# Interface mutations in a nanobody designed against a DUF6876 protein

The starting design was a 124-residue nanobody (VHH) modelled against a DUF6876 domain-containing protein from Weeksellaceae. All structures and reported effects on binding came from computation, not experiment.

Target: MRITDGVKAVADEEKCYWFLDAIVSYQFEEKFKNQEFQVWKIQRIEETKFKLSATNGNKKILVTQDIEYSDFFFSEFTIWKEGGVLLLPSEH

Starting design: QVQLVESGGGLVQAGDSLRLACAASGITYSVRVMGWFRQAPGKEREYIARILWSGGSTYYADSVKGRYTISRDNAKNTAYLQMNSLKPEDTANYYCAALVWIEEGGTHYYGDYWGQGTQVTVSS

Here is the predicted structure of the unmutated complex.
């Protein structure tokens, strides 16, 4: 799984490599093996609590996961998976 | 270069426990994730558990949830799988895998590495 410079820069700044690690680890699950395009998000639901989610770009929810604690600064962060690459939407 | 070695497999009775270990060696890069897979004869390989190296977030397949516990020792680059309440249907070859963060030639990527497996046999 290749990571763009933009994704790496955000991961360095926000200390959110755990989000990248999670995305890549989910690719071993069967329901992700035929999903060449995926939209991954973390979204703040409370002060320190987030929801991690993935869709196939056609609003089909592939996974949701409650994140009990993160110090991520922003309210939302989105990464796309296209084939073997993680990229920012702005890098498409 | 990176090698994964599983240990702790064996023959046990139904209801017994086993602890598997997966030790990574030859590491030039950062291990990010370790996971466990299993394959019984005539069946497809099953993804059963993984742990994120940072923060320790875990995943378990429904077939093992509540019976298996994955853990890590970051200093030893080792993951452990505690298997309790073993059943004959847990009989399989157990493989560990690692996701490693690699930085070479200005490129950043995850590489995957696999162990050779350790056999677990649960008799009734």
């Amino acid at each position: 799984m290749r990571i763009t410079d933009g994704v790496k820069a955000v991961a360095d700044e926000e200390k959110c490599y755990w989000f990248l690690d999670a995305i890549v680890s989910y690719q071993f699950e069967e329901k992700f093996k035929n999903q060449e395009f995926q939209v991954w998000k973390i979204q703040r639901i409370e002060e320190t609590k987030f929801k991690l989610s993935a869709t196939n770009g056609n609003k089909k929810i592939l996974v949701t996961q409650d994140i009990e604690y993160s110090d991520f600064f922003f309210s939302e962060f989105t990464i796309w998976k296209e084939g073997g690459v993680l990229l920012l939407p702005s890098e498409h | 270069q990176v090698q994964l070695v599983e240990s702790g497999g064996g023959l046990v009775q139904a209801g017994d426990s086993l602890r598997l270990a997966c030790a990574a060696s030859g590491i030039t890069y950062s291990v990010r994730v370790m996971g466990w897979f299993r394959q019984a004869p005539g069946k497809e390989r099953e993804y059963i558990a993984r742990i994120l190296w940072s923060g320790g977030s875990t995943y378990y397949a429904d077939s093992v949830k509540g019976r298996y516990t994955i853990s890590r020792d970051n200093a030893k680059n080792t993951a452990y799988l505690q298997m309790n309440s073993l059943k004959p249907e847990d009989t399989a070859n157990y493989y560990c895998a690692a996701l490693v963060w690699i930085e070479e030639g200005g490129t950043h990527y995850y590489g995957d590495y696999w162990g050779q497996g350790t056999q677990v046999t649960v008799s009734s």

Residues are numbered sequentially along each chain, not by an antibody scheme. The binder's CDR3 lay along the target's N-terminal strand, with backbone hydrogen bonds from His108 to target Ile3 and from Tyr110 to target Met1. CDR1, CDR2 and further CDR3 residues covered the helical surface bearing target Asp21, Val24 and Ser25, while framework residues Phe37, Tyr47 and Trp114 met target Phe28. Each trial mutated the baseline, the best binder up to that point, beginning with this design.

Trial 1. Introducing Ser54Asn/Ser57Thr increased predicted affinity, and this variant became the baseline. In CDR2, position 54 had no persistent contact before or after, and position 57 still only grazed target Gln65. Binder Arg50 gained a salt bridge to target Glu29 and contact with Tyr26, so the benefit may have been indirect.

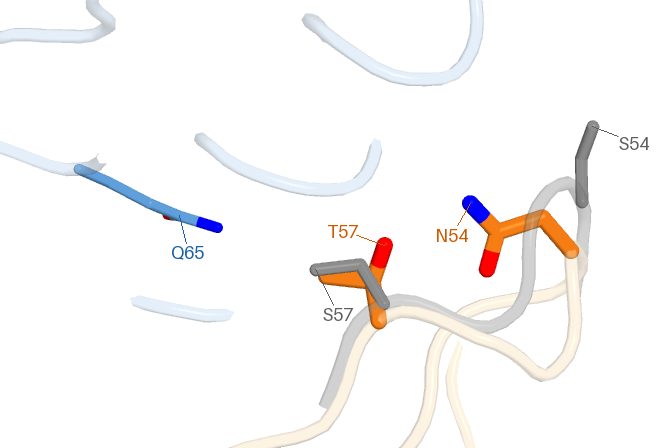
Ser57Thr and Ser54Asn with target Gln65, showing old side chains in gray, new ones in orange and target residues in blue. Here and below, any dashes link polar atoms that lie close in one sampled model; the description keeps to bonds found in a majority of the models.

Trial 2. With Arg32Thr/Leu52Ile/Tyr110Trp, modelled recognition of the target deteriorated sharply. Thr32 in CDR1 lost the salt bridge to target Asp21. Trp110 kept its backbone bond and reached target Leu86 but, lacking tyrosine's hydroxyl, no longer hydrogen-bonded to Asp21. Ile52 added contact with that aspartate, which apparently could not replace the polar interactions.

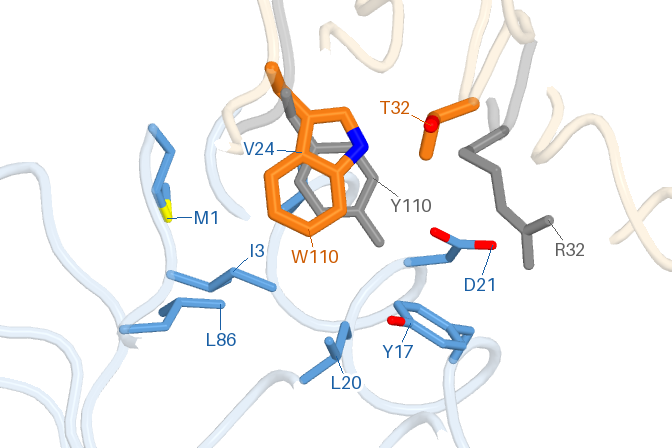
Tyr110Trp and Arg32Thr with target Met1, Ile3, Tyr17, Leu20, Asp21, Val24 and Leu86.

Trial 3. Tyr29Ser/Thr107Asp left the predicted stability of the complex about unchanged and was not retained. Position 29 in CDR1 stayed out of contact. In CDR3, Asp107 turned a marginal contact with target Arg2 into a salt bridge, and His108 gained a hydrogen bond to target Asp5, without net benefit.

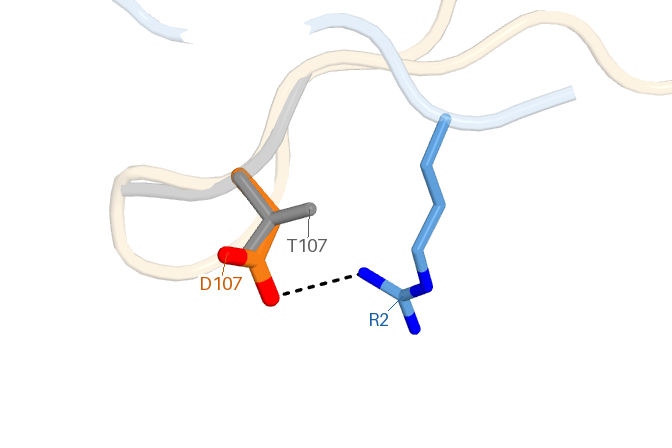
Thr107Asp with target Arg2.

Trial 4. For variant Arg32Asn/Tyr109His/Asp112Asn, computed affinity fell far below the baseline. Neutral Asn32 offered target Asp21 a hydrogen bond in place of the salt bridge. In CDR3, the smaller His109 only brushed the target strand where tyrosine had rested against Arg2. Asn112 and Trp114 both lost target Phe28. The cost could have arisen at any of these sites.

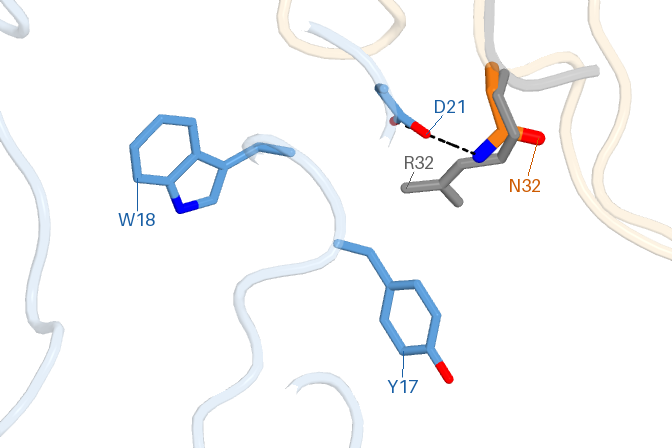
Arg32Asn with target Tyr17, Trp18 and Asp21.

Trial 5. For Arg50Ser/Leu52Lys/His108Lys, the predicted binding verdict was strongly unfavorable, and the binder could not be placed reliably. Arg50 had bonded to target Ser25 and Glu29, a span that serine is probably too short to cover. The lysines put charges where Leu52 had met target Ala22 and His108 had lain against the positively charged target Lys8.

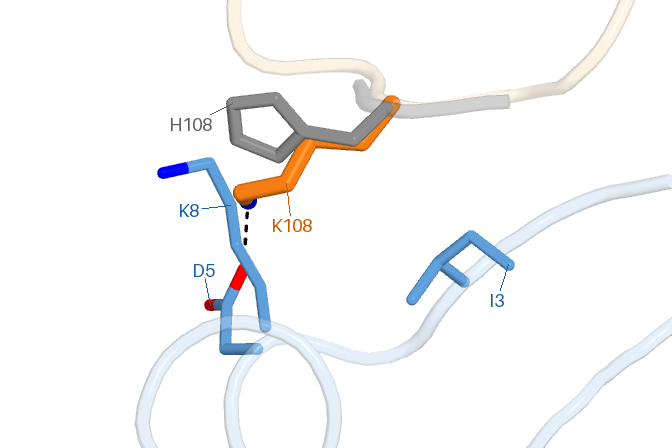
His108Lys with target Ile3, Asp5 and Lys8.

Trial 6. Introducing Leu99Pro/Tyr110Ile greatly decreased predicted affinity and gave no dependable model of the complex. In CDR3, Leu99 had covered target Val24, Ser25 and Phe28, and Tyr110 had hydrogen-bonded to target Asp21. Proline may have distorted the loop, and an isoleucine side chain cannot form hydrogen bonds.

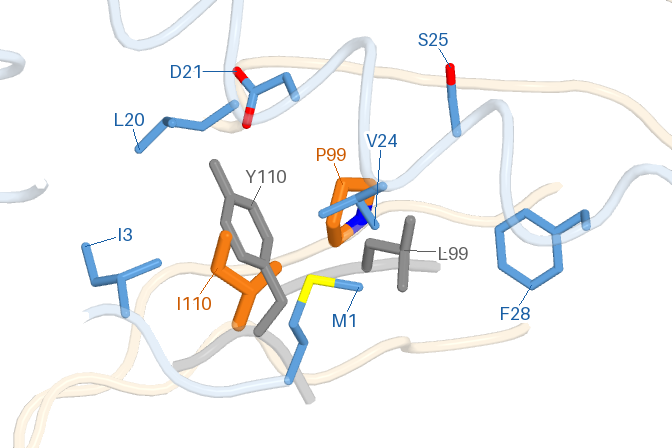
Tyr110Ile and Leu99Pro with target Met1, Ile3, Leu20, Asp21, Val24, Ser25 and Phe28.

Trial 7. With Trp101Tyr/Glu104Asp/His108Tyr, all in CDR3, modelled recognition improved, and the mutations were carried forward. Tyr101 kept target Ile3 and Tyr17 but released Lys8. Tyr108 preserved the backbone bond and added contact with target Ile3 and Asp5 while still meeting Lys8. Position 104 remained unengaged. The two tyrosines may have shared this surface better than tryptophan and histidine had.

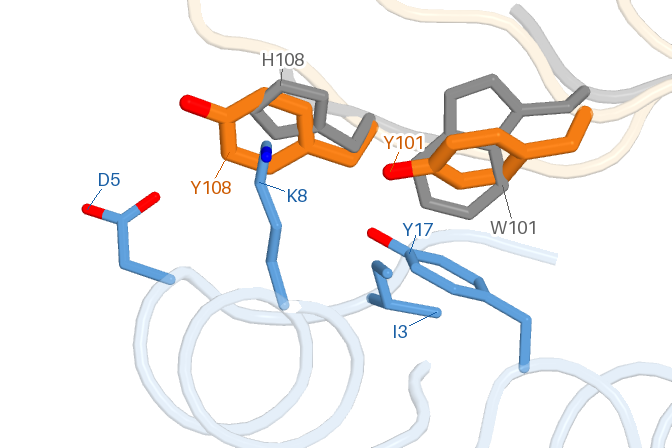
His108Tyr and Trp101Tyr with target Ile3, Asp5, Lys8 and Tyr17.

Trial 8. Arg32Lys/Leu99Phe had little effect on the predicted stability of the complex, and the baseline stood. Lys32 still touched target Asp21 but formed no salt bridge, so that bond was apparently not indispensable. Phe99 kept hydrophobic contact with target Val24 and Phe28 while losing Ser25, whose backbone gained hydrogen bonds from binder Tyr47 and Arg50.

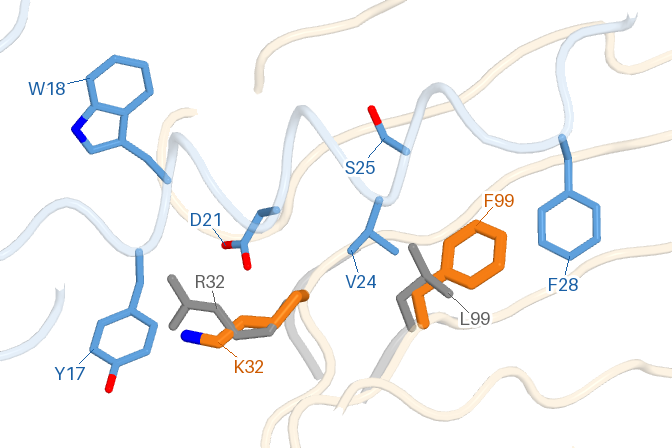
Leu99Phe and Arg32Lys with target Tyr17, Trp18, Asp21, Val24, Ser25 and Phe28.

Trial 9. Variant Thr57Arg/Glu103Tyr roughly matched the baseline in computed affinity and was set aside. The longer Arg57 lay against target Gln65 and hydrogen-bonded to the backbone of Asp66. Tyr103 in CDR3 gave up the glutamate's salt bridge to target Lys8, and Leu52 lost target Asp21 and Ala22. Gains and losses may have cancelled.

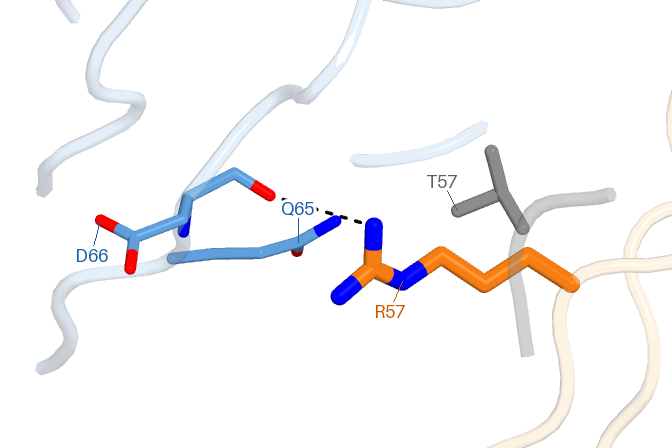
Thr57Arg with target Gln65 and Asp66.

Trial 10. For Ser30Gly/Val31Ile/Asp112Glu, the predicted verdict was favorable, and the variant became the baseline. Neither CDR1 position contacted the target consistently before or after, and Glu112 touched target Phe28 less than aspartate had. Arg50 gained a hydrogen bond to the backbone of target Ser25, but other contacts were lost, leaving the improvement largely unexplained.

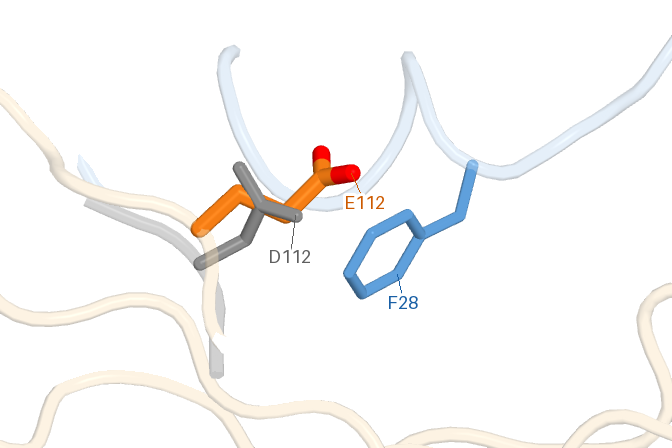
Asp112Glu with target Phe28.

Trial 11. Introducing Gly30Ser/Tyr108His/Glu112Asp, which restored the starting residues at these positions, decreased predicted affinity. Ser30 made no contact, His108 met target Ile3 and Lys8 as tyrosine had, and Asp112 regained target Phe28. Arg50, however, lost its bond to the backbone of target Ser25. At least one of the reverted residues had evidently been useful.

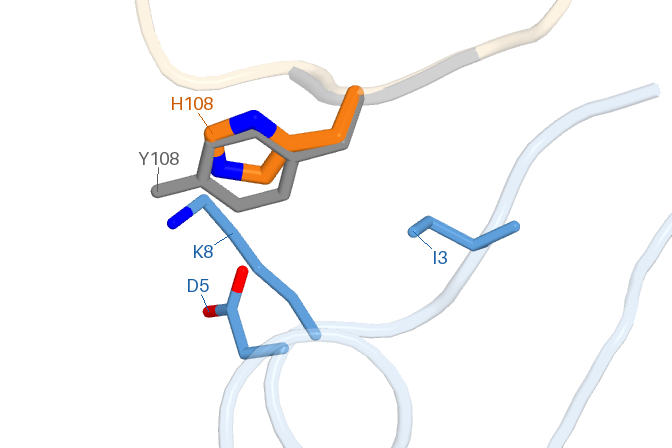
Tyr108His with target Ile3, Asp5 and Lys8.

Trial 12. With Leu99Val/Tyr101Ser, modelled recognition deteriorated. The shorter Val99 reached target Phe28 but no longer Val24 or Ser25, and Ser101 lost the ring's contacts with target Ile3 and Tyr17. The salt bridge from Glu103 to target Lys8 also disappeared. Smaller side chains probably left this largely hydrophobic surface underfilled.

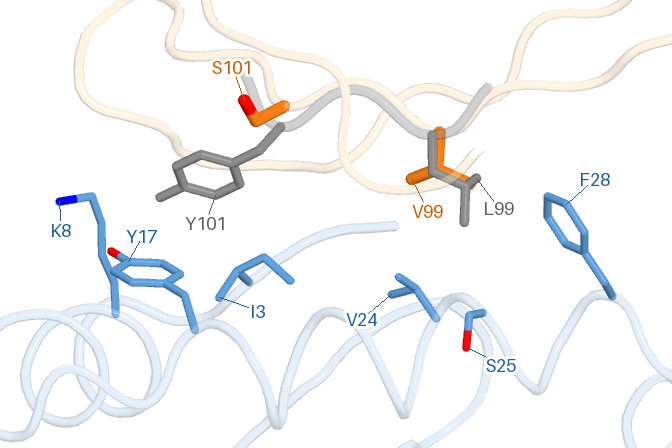
Leu99Val and Tyr101Ser with target Ile3, Lys8, Tyr17, Val24, Ser25 and Phe28.

Trial 13. Val33Ala/Tyr101Leu/Tyr110Met was predicted to destabilize the complex severely. Ala33 in CDR1 scarcely reached target Ser25, and Leu101 kept target Tyr17 but lost Ile3. Met110 retained the backbone bond and hydrophobic contact with target Leu20 and Val24, yet made no hydrogen bond to Asp21. As in trial 2, this suggested that hydrophobic bulk was insufficient at position 110.

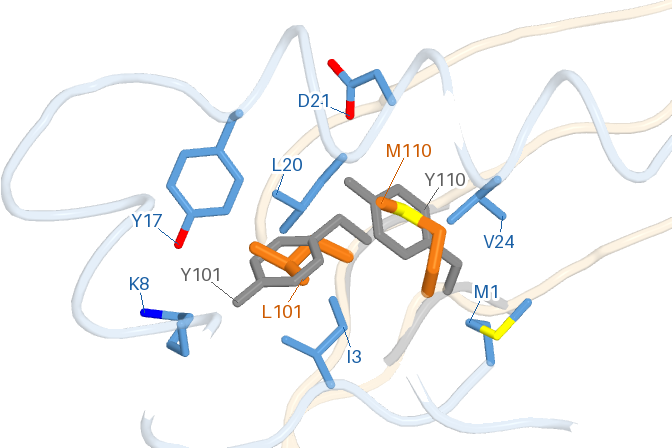
Tyr110Met and Tyr101Leu with target Met1, Ile3, Lys8, Tyr17, Leu20, Asp21 and Val24.

Trial 14. For variant Gly106Arg/Tyr108Lys/Tyr110Pro, computed affinity dropped far below the baseline, and no credible binding arrangement emerged. Gly106 had lain just at the edge of target Asp5, while both tyrosines had paired with the target strand. Proline lacks a backbone amide hydrogen and may have broken that pairing, and the added positive charges may have repelled target Lys8.

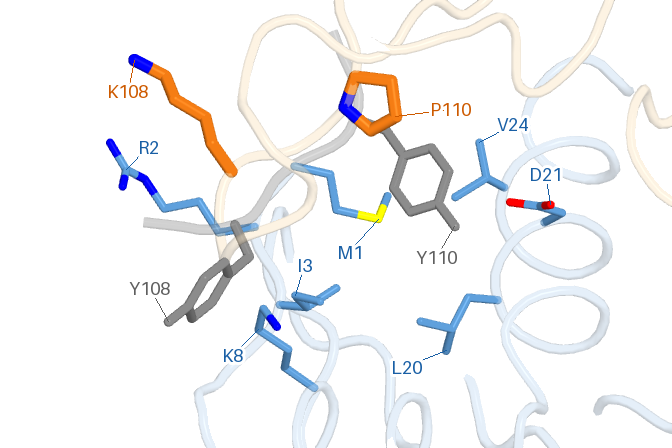
Tyr110Pro and Tyr108Lys with target Met1, Arg2, Ile3, Lys8, Leu20, Asp21 and Val24.

Trial 15. For Arg32His/Val33Arg, the predicted verdict was strongly unfavorable, with the binder's position left uncertain. Histidine, shorter and mostly neutral, replaced the arginine paired with target Asp21. Arg33 put a long, charged side chain where valine had fitted against target Ser25, possibly crowding the helix.

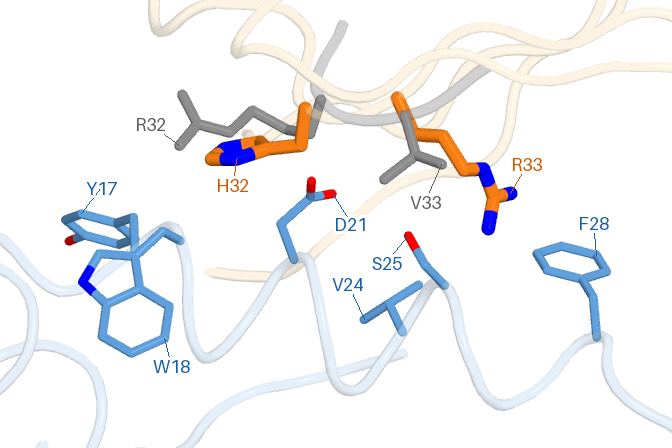
Arg32His and Val33Arg with target Tyr17, Trp18, Asp21, Val24, Ser25 and Phe28.

Trial 16. Introducing Leu52Tyr/Tyr59Ser into CDR2 decreased predicted affinity. Tyr52 kept target Ala22, added Asp21 and hydrogen-bonded to Ser25. Ser59, however, lost the tyrosine's contacts with target Tyr26 and Gln65, including a hydrogen bond to the latter. Removing that ring was the likelier cost, although it was not tested alone.

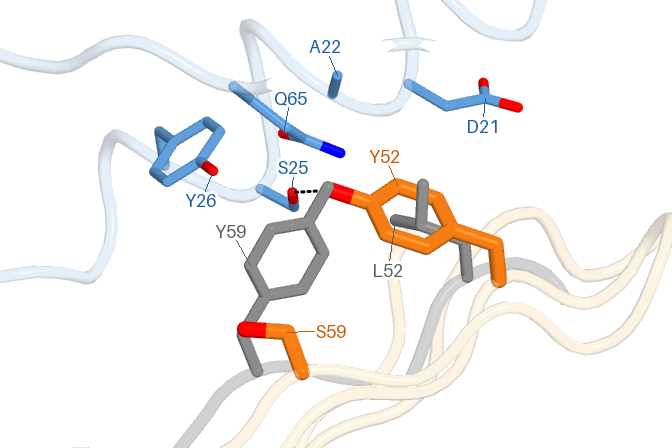
Leu52Tyr and Tyr59Ser with target Asp21, Ala22, Ser25, Tyr26 and Gln65.

Trial 17. With Arg50Lys/Gly106Leu/Tyr108Trp, modelled recognition deteriorated sharply. Lys50 preserved the bonds to target Ser25 and Glu29 but lost arginine's broader packing across Tyr26, Phe28 and Glu29. Trp108 added target Thr4 and Asp5, and Leu106 made no lasting contact. The narrower lysine or the loss of glycine's flexibility may have outweighed the larger ring's contacts.

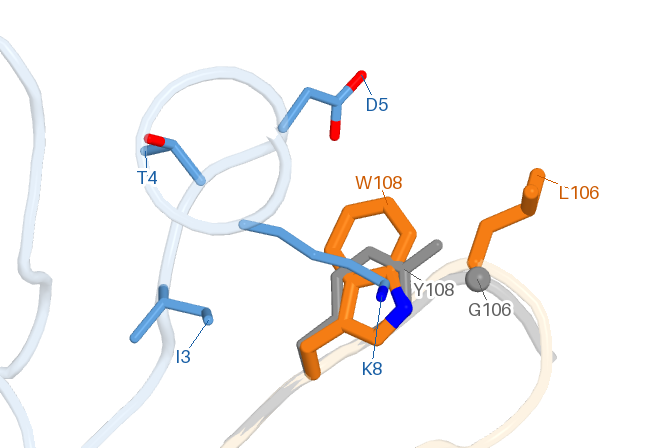
Tyr108Trp and Gly106Leu with target Ile3, Thr4, Asp5 and Lys8.

Trial 18. Thr57Lys/Thr107Arg/Gly111Glu left the predicted stability of the complex essentially unchanged and was not adopted. Like the threonines before them, Lys57 only skimmed target Gln65 and Arg107 only skimmed target Arg2. Position 111 in CDR3 remained out of contact. These peripheral sites appeared to tolerate charge.

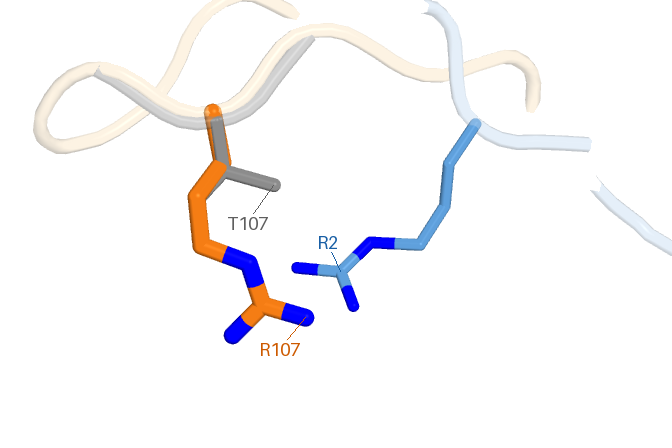
Thr107Arg with target Arg2.

The best design overall came from trial 10 and carried Ser30Gly/Val31Ile/Ser54Asn/Ser57Thr/Trp101Tyr/Glu104Asp/His108Tyr/Asp112Glu. It was predicted to bind far better than the starting design, with a confidently modelled interface.

Final design: QVQLVESGGGLVQAGDSLRLACAASGITYGIRVMGWFRQAPGKEREYIARILWNGGTTYYADSVKGRYTISRDNAKNTAYLQMNSLKPEDTANYYCAALVYIEDGGTYYYGEYWGQGTQVTVSS

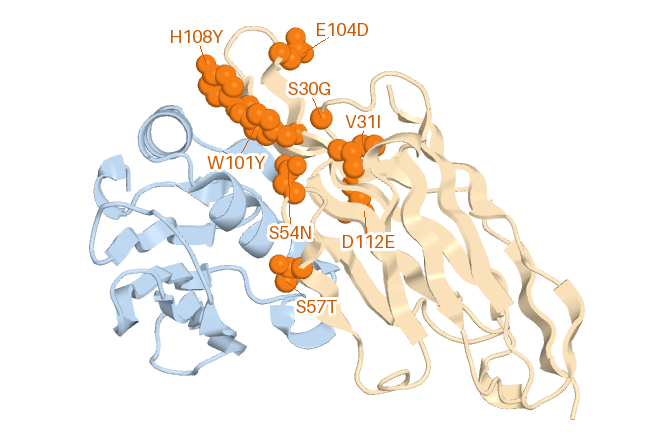
The whole final complex, with the target in pale blue, the binder in pale orange and side chains that differ from the start as orange spheres.

Although mutations were always tested in groups, the predictions favored a consistent arrangement. Binder positions 108 and 110 paired with the target's N-terminal strand, preferably as tyrosines, with Tyr110 also covering target Leu20 and Val24 and hydrogen-bonding to Asp21. The helical surface favored a positive residue at binder position 32 beside target Asp21, a compact valine at 33, leucine or phenylalanine at 99, and tyrosine at 101 against target Ile3 and Tyr17. Binder Arg50 spanned target Ser25 to Glu29, flanked by Tyr59 on target Tyr26 and Gln65 and by Phe37 and Tyr47 on target Phe28.

The predictions disfavored variants that replaced Tyr110 or Arg50, put a neutral residue at 32, shrank positions 59, 99 or 101, or placed proline at 99 or positive charge at 33, 52 or 108. Binder positions 57 and 107 accepted varied side chains, but added polar contacts there brought no net predicted gain.